# Swapping side chains on a minibinder against Aeromonas LprI

A histidine sits on one of the target's helices, offering a ring to lean on and nitrogens to hydrogen bond with. Around it lie arginines and a hydrophobic patch. The target is an Aeromonas protein containing a lysozyme inhibitor LprI N-terminal domain, and the binder is a 63-residue minibinder built around two helices. All structures and outcomes here come from computation rather than measurement.

Target: MKGLVLGAVLAVCTGTAWGQQLSNKYPNGIDYVESYDARYCAMVAHQANVTMKLRLFYGESRAKALEAARREIDWSAESGDNLAATNGLIRVRLIHEAYQKPLPGSDEGKSQLVNEFESSVMKRCLGRS

Starting binder: SKLERYERQVEDIFAALDALLGSGENPLGPDFKRRFRELVRQLEVADDKAYDEQQRLRAEAGQ

Backbone model:
């Protein structure tokens, strides 16, 4: 993600699938781009880890996960904060992907799926940059 | 397939949201807010359809 937001100055990115590039690309993307590529993708991948852990180990329902993401999106819309809106939309995408995976039958399988999901998200986020 | 159509709807709506957020329009403007909220509502509907169809397909496969 290279300052994606790369629509206006970025549809960020690249992947409309990942939204991206987001408030840093709108007002002043240069300062966010370098930090955004590495640090931002680490935060997105960590959020993927947390999303899958909440599903697999803490039993969070898809509806509850989406309600939390919707609250963040609603807050961002009220405040006009495009970065927060983008973060909430990324949460929705992560929930969409996480809850489509088959449930593993063992704790070892659950841990493996958490790690694989986090790694795939990290790889895809960095590949957009 | 039905799942492929729903997944494409999800992707198209994410693309539209990304374009709106990247448009340079004032995010505090009422037109922006109305369009953003409508797209989010559409995303929720499409996401539910994709999820429901995935679960239906799993049930048919005995999973």
């Amino acid at each position: 993600m290279k300052g994606l937001v790369l629509g206006a100055v970025l549809a960020v990115c690249t992947g409309t699938a990942w939204g991206q590039q987001l408030s840093n690309k709108y007002p002043n993307g240069i300062d966010y781009v370098e930090s955004y590529d590495a640090r931002y993708c680490a935060m997105v991948a960590h959020q993927a880890n947390v999303t899958m852990k909440l599903r697999l180990f803490y039993g969070e329902s898809r509806a509850k996960a989406l309600e939390a993401a919707r609250r963040e999106i609603d807050w961002s819309a009220e405040s006009g904060d495009n970065l927060a809106a983008t973060n909430g939309l990324i949460r929705v995408r992560l929930i969409h992907e996480a809850y489509q995976k088959p449930l593993p039958g063992s704790d070892e399988g659950k841990s493996q799926l958490v790690n694989e999901f986090e790694s795939s998200v990290m790889k895809r986020c960095l590949g957009r940059s | 397939s039905k799942l492929e159509r729903y997944e494409r709807q999800v992707e198209d709506i994410f693309a539209a949201l990304d374009a709106l957020l990247g448009s340079g329009e004032n995010p505090l403007g009422p037109d922006f807010k109305r369009r953003f909220r409508e797209l989010v509502r559409q995303l929720e509907v499409a996401d539910d359809k994709a999820y429901d169809e995935q679960q239906r397909l799993r049930a048919e496969a005995g999973q």

That histidine is the target's His96. Each round applies its swaps to the best design so far, called the parent.

## Round 1: F14N and D47E

The binder's Phe14, in helix 1, rests on the target's Leu89, Val92 and Arg93. Asp47, in helix 2, salt-bridges to the target's Arg62 and hydrogen bonds to His96.

The pair severely compromises predicted affinity, and no reliable pose emerges. Asparagine gives up a broad hydrophobic face, while glutamate moves the charge farther out. Either could be responsible.

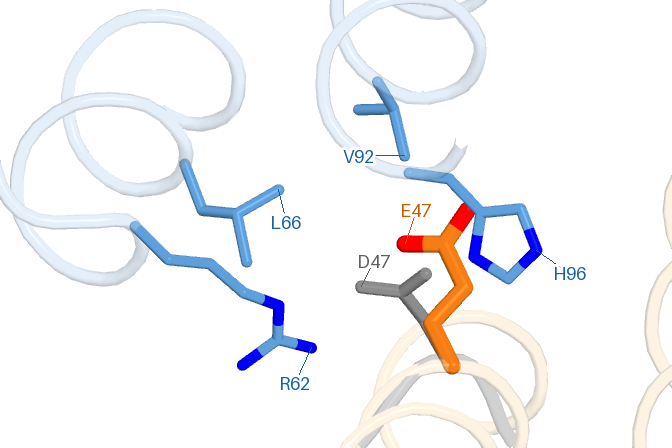
D47E laid onto the parent's pose near Arg62 and His96, with the old side chain gray, the new one orange and target residues blue. Only one of the repeated predictions is pictured each time, with dashes for its possible hydrogen bonds; the text follows the consensus of the predictions, so the two can differ.

## Round 2: A50Q and R58K

Both sit in helix 2. Ala50 grazes the target's His96 and Gln100, while Arg58 hydrogen bonds to the Gln100 backbone and lies against Pro102.

Modelled binding moves sharply downward, leaving no trustworthy placement. Glutamine may crowd a tight spot, and lysine lacks arginine's flat, far-reaching tip.

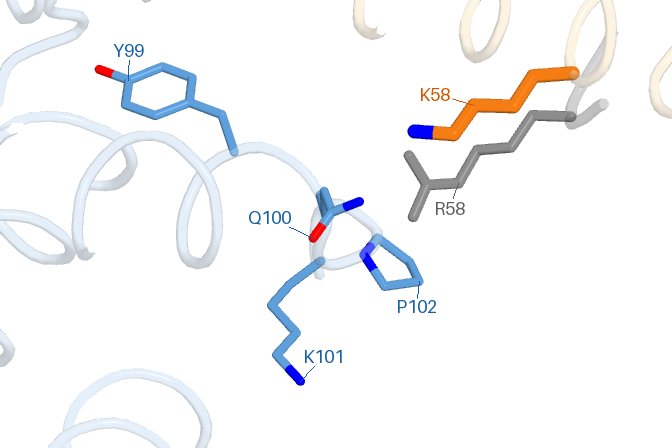
R58K beside the target's Gln100 and Pro102.

## Round 3: V10I and R58K

Val10, in helix 1, sits against the target's His96. Its swap accompanies the same change to Arg58, the binder's link to Gln100 and Pro102.

This binder is predicted to underperform the parent by a wide margin. Ile10 only brushes His96, and Lys58 holds no lasting contact. Keeping the positive charge apparently does not preserve arginine's grip, though R58K is not tested alone.

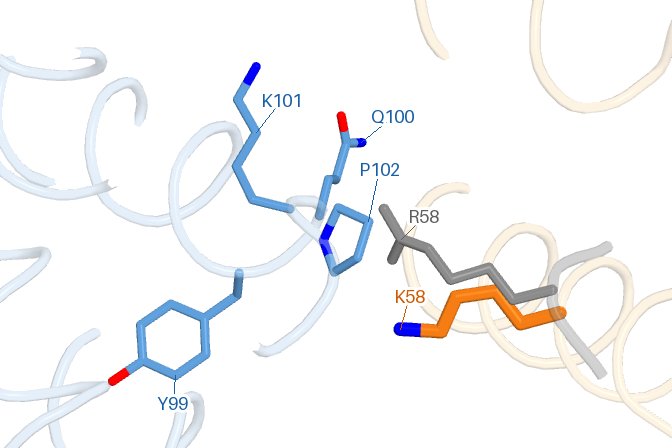
R58K in this variant, with the target's Tyr99 through Pro102.

## Round 4: L17Q and R58E

Leu17, in helix 1, meets the target's Leu89. Arg58, which reaches Gln100 and Pro102, has its charge reversed.

The predicted direction is steeply downward, with no dependable pose. Glutamine puts a polar group against a leucine, and glutamate's side chain cannot donate a hydrogen bond to a backbone carbonyl. Both may cost something.

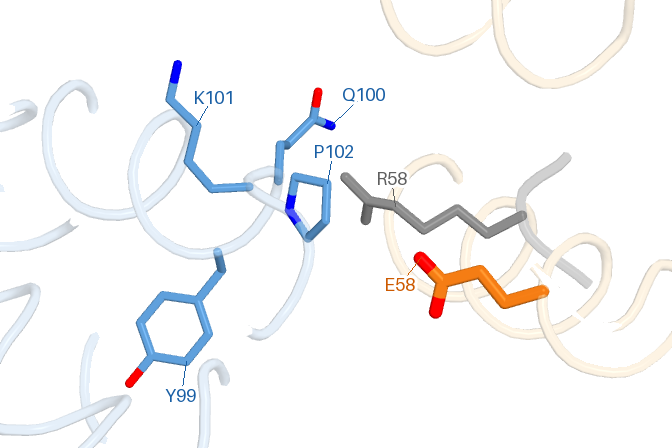
R58E near the target's Gln100, Lys101 and Pro102.

## Round 5: Y51E

Tyr51, in helix 2, lies against the target's Arg62 and Tyr99.

Computed binding shows a large decrease, and the binder finds no convincing placement. An acid near an arginine sounds attractive, but the lost ring probably matters more. The binder's Asp47 and Asp48 also already pair with Arg62.

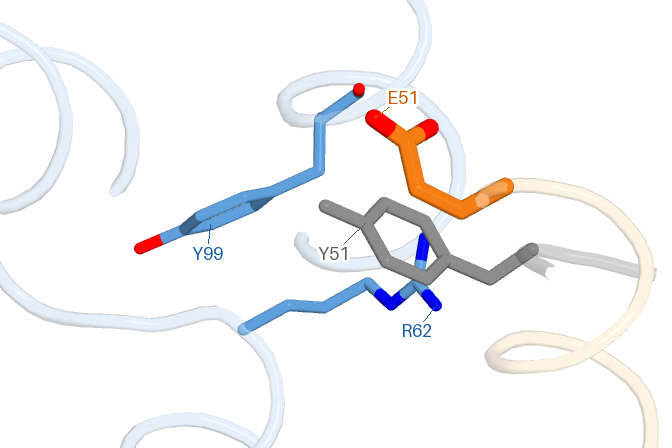
Y51E next to the target's Arg62 and Tyr99.

## Round 6: F32L and L43H

In helix 2, Phe32 just reaches the target's Asn82, and Leu43 sits on Val92.

These swaps cut deeply into predicted affinity, and the pose becomes uncertain. Histidine may be too polar for the valine, or shrinking Phe32 may disturb the binder's own packing.

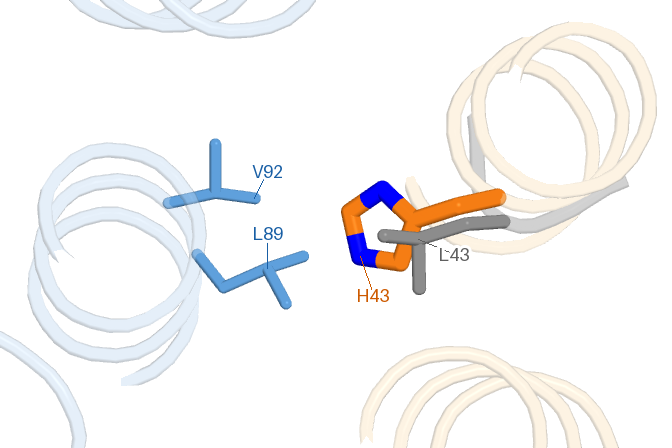
L43H facing the target's Leu89 and Val92.

## Round 7: Y51H

Tyr51, the binder's contact with Arg62 and Tyr99, now becomes a smaller aromatic.

Per the model, binding moves neither up nor down appreciably, so the parent stays. The pose shifts, and His51 keeps Arg62 while losing Tyr99. Taken with Y51E, this suggests that a ring against the arginine is the useful feature.

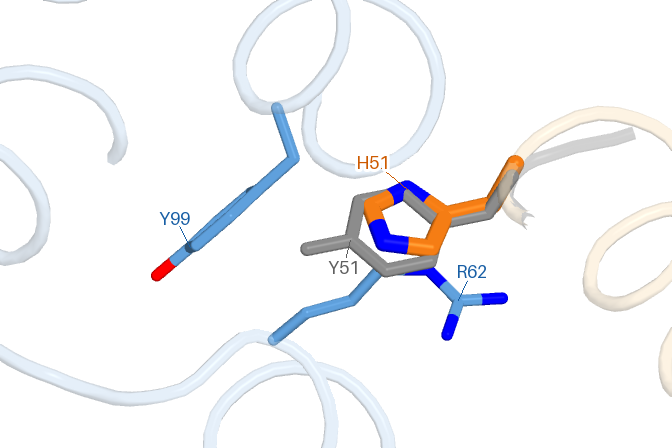
Y51H with the target's Arg62 and Tyr99.

## Round 8: G22S and G29S

Gly22 is in helix 1 and Gly29 in the connecting loop. Neither consistently touches the target.

The double-serine binder outperforms the parent in the prediction, and both swaps carry forward. Ser22 skims the target's Lys2 and Leu6, while Ser29 has no stable contact, so the contacts explain little. Replacing glycines might steady the binder's backbone.

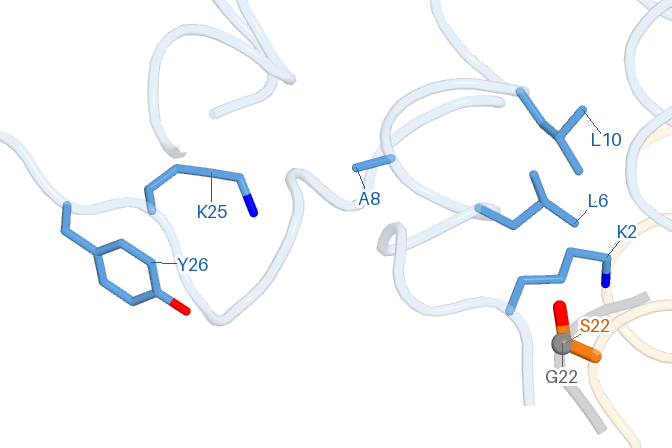
G22S near the target's Lys2 and Leu6.

## Round 9: E7D and L17W

Glu7, in helix 1, hydrogen bonds to the target's His96 and Gln100. Leu17 rests on Leu89.

The modelled trend is strongly downward, without a credible pose. Aspartate may be too short to reach its partners, and tryptophan may be too bulky for the leucine's place.

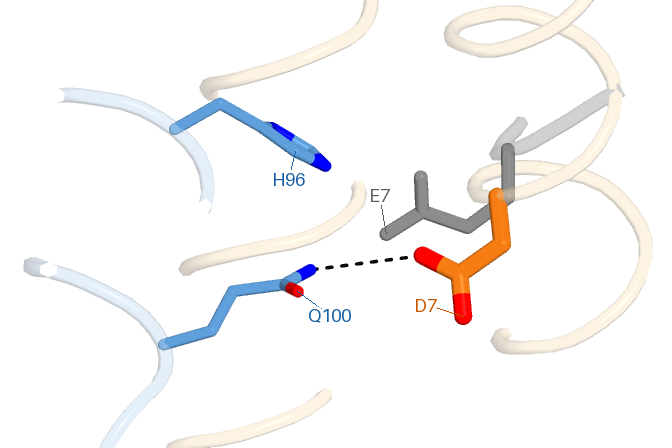
E7D beside the target's His96 and Gln100.

## Round 10: E11D and L21G

In helix 1, Glu11 salt-bridges to the target's Arg93. Leu21 nestles against Asn82 and shares a backbone hydrogen bond with it.

The change in predicted binding is a large decrease, and no placement is reliable. The shorter acid may strain the salt bridge, while glycine removes packing and tends to loosen a helix.

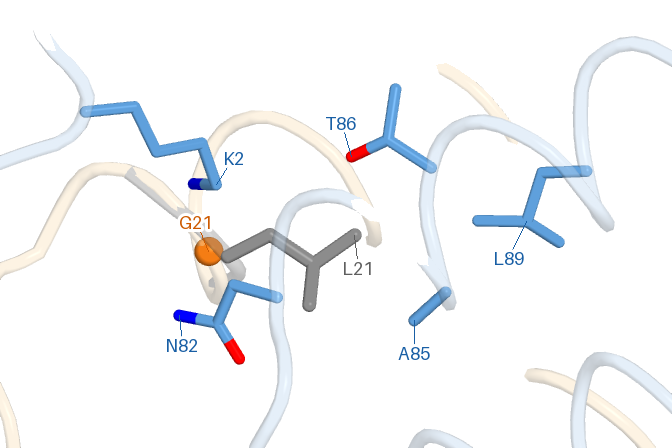
L21G laid onto the parent's pose, near the target's Asn82, Ala85 and Thr86.

## Round 11: E11L

This time Glu11, the partner of the target's Arg93, changes alone.

The swap badly weakens predicted affinity. The pose moves, and Leu11 merely grazes Arg93 and Asn28. Leucine has similar bulk but no charge, which points to the salt bridge as an important anchor.

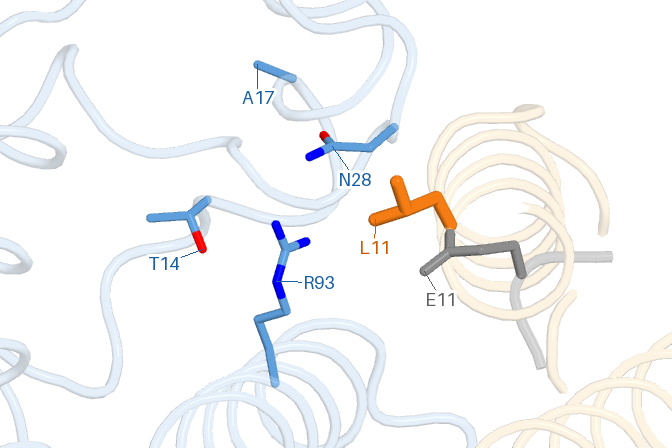
E11L with the target's Arg93 and Asn28.

## Round 12: D18Q and L21K

Asp18, in helix 1, touches the target's Leu10, and Leu21 holds Asn82.

Modelled binding falls far below the parent's. In a shifted pose, Gln18 brushes the target's Pro27 and Asn28, and Lys21 trades Asn82 for packing and a hydrogen bond with Thr86. The new bond apparently cannot make up for the original fit.

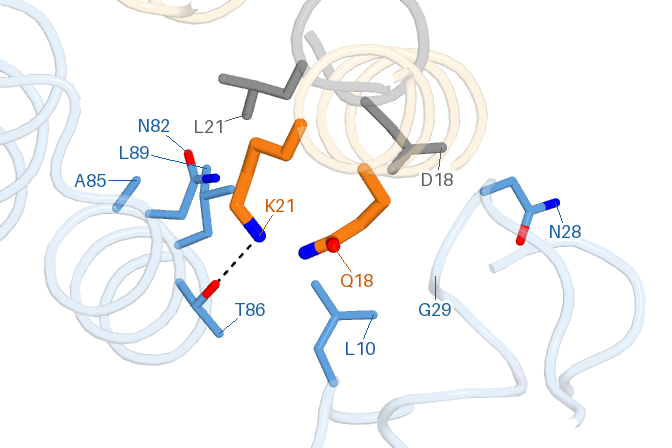
L21K and D18Q among the target's Leu10, Asn28, Asn82 and Thr86.

## Round 13: L17M and E44R

Leu17 contacts the target's Leu89. Glu44, in helix 2, lies along Arg70 and forms a salt bridge with it.

This variant is predicted to bind much less well than the parent. The pose shifts, with Met17 still on Leu89 and Arg44 close to Arg70. Repulsion between the arginines is the likelier cause, although the methionine may contribute.

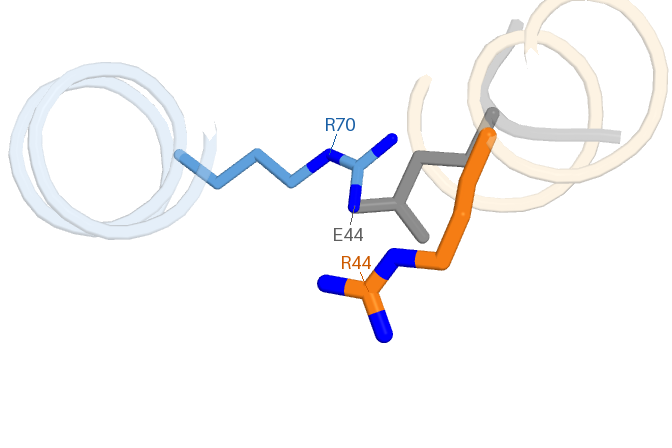
E44R beside the target's Arg70.

## Round 14: R58Y

Arg58 changes alone, starting from its hydrogen bond to the target's Gln100 backbone and its contact with Pro102.

The predicted direction is upward, and Tyr58 joins the parent. It keeps both interactions, so positive charge appears unnecessary. Like arginine, and unlike lysine or glutamate, tyrosine combines a flat face with a hydrogen bond donor. Its stiffer ring may suit the proline better.

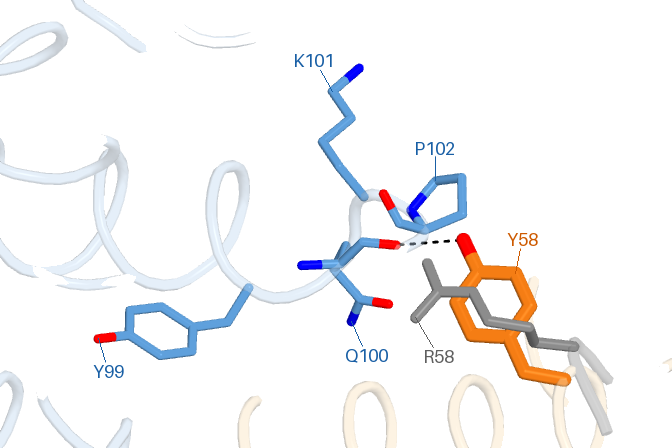
R58Y against the target's Gln100 and Pro102.

## Round 15: P27H and F36Y

The binder's loop residue Pro27 touches the target's Gly80 and Asn82. Phe36, in helix 2, covers Ile73, Ala77 and Leu89.

Computed binding drops heavily. His27 hydrogen bonds to Asn82 but leaves Gly80, and Tyr36 loses Leu89. As the pose shifts, the binder's Leu21 also lets go of Asn82, and Leu28 of Gly80. A hydroxyl in the hydrophobic patch or a bulkier loop residue could be displacing this end.

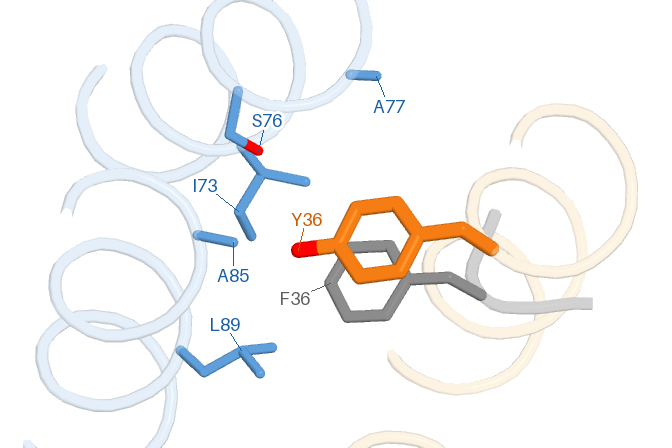
F36Y among the target's Ile73, Ala77 and Leu89.

## Round 16: P27N and R41D

Pro27 again starts against the target's Gly80 and Asn82. Arg41, in helix 2, has no persistent target contact.

The pair boosts predicted affinity, and both swaps are kept. Asn27 preserves the packing while adding hydrogen bonds to Asn82 and the Gly80 backbone. Asp41 forms a salt bridge with Arg70. Both look helpful, but their shares cannot be separated.

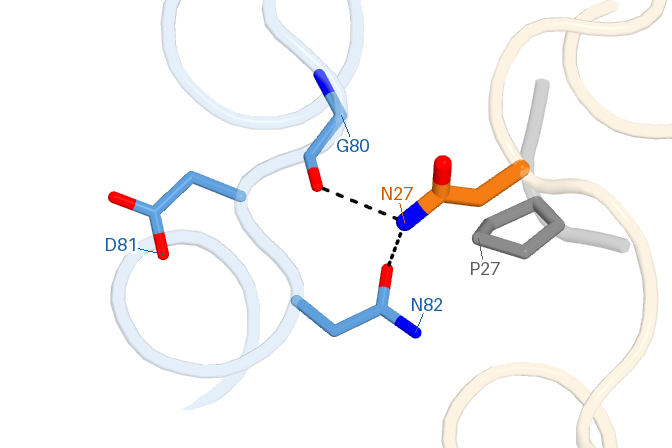
P27N beside the target's Gly80, Asp81 and Asn82.

## The resulting design

The best design carries G22S, P27N, G29S, R41D and R58Y. It is predicted to bind far better than the start, with a confidently modelled interface in which the binder's unchanged Lys33 also pairs with the target's Glu78.

Final binder: SKLERYERQVEDIFAALDALLSSGENNLSPDFKRRFRELVDQLEVADDKAYDEQQRLYAEAGQ

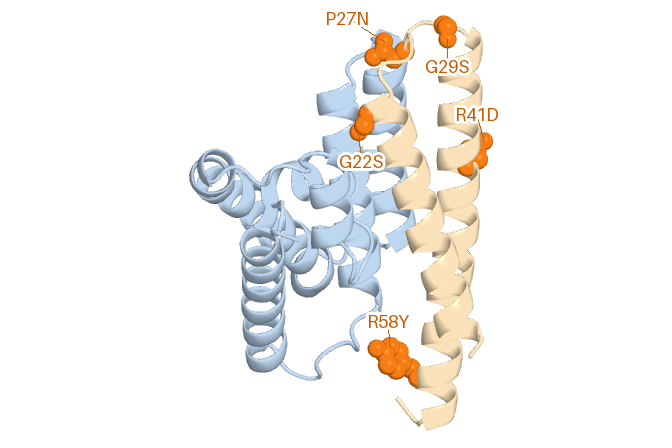
The final complex, with the target pale blue, the binder pale orange and side chains that differ from the start as orange spheres.

## What this target wants

The predictions favor acids facing the target's arginines: binder Glu11 at Arg93, Asp41 and Glu44 at Arg70, and Asp47 and Asp48 at Arg62. The target's His96 takes hydrogen bonds from Glu7 and Asp47, with Val10 alongside. Binder Phe14, Leu17, Leu21 and Phe36 supply hydrophobic cover across the target's Ile73, Ala77, Ala85, Leu89 and Val92.

At the edges, the models favor a ring at binder position 51 and tyrosine at 58. Asparagine at 27 and serines at 22 and 29 fare well, though only as parts of paired swaps.

The clearest things to avoid are stripping the charge from Glu11 and replacing the ring at 51 with an acid. Paired swaps also caution against shortening interface glutamates, adding polar groups to the hydrophobic patch, putting lysine or glutamate at 58, and placing positive charge beside the target's Arg70.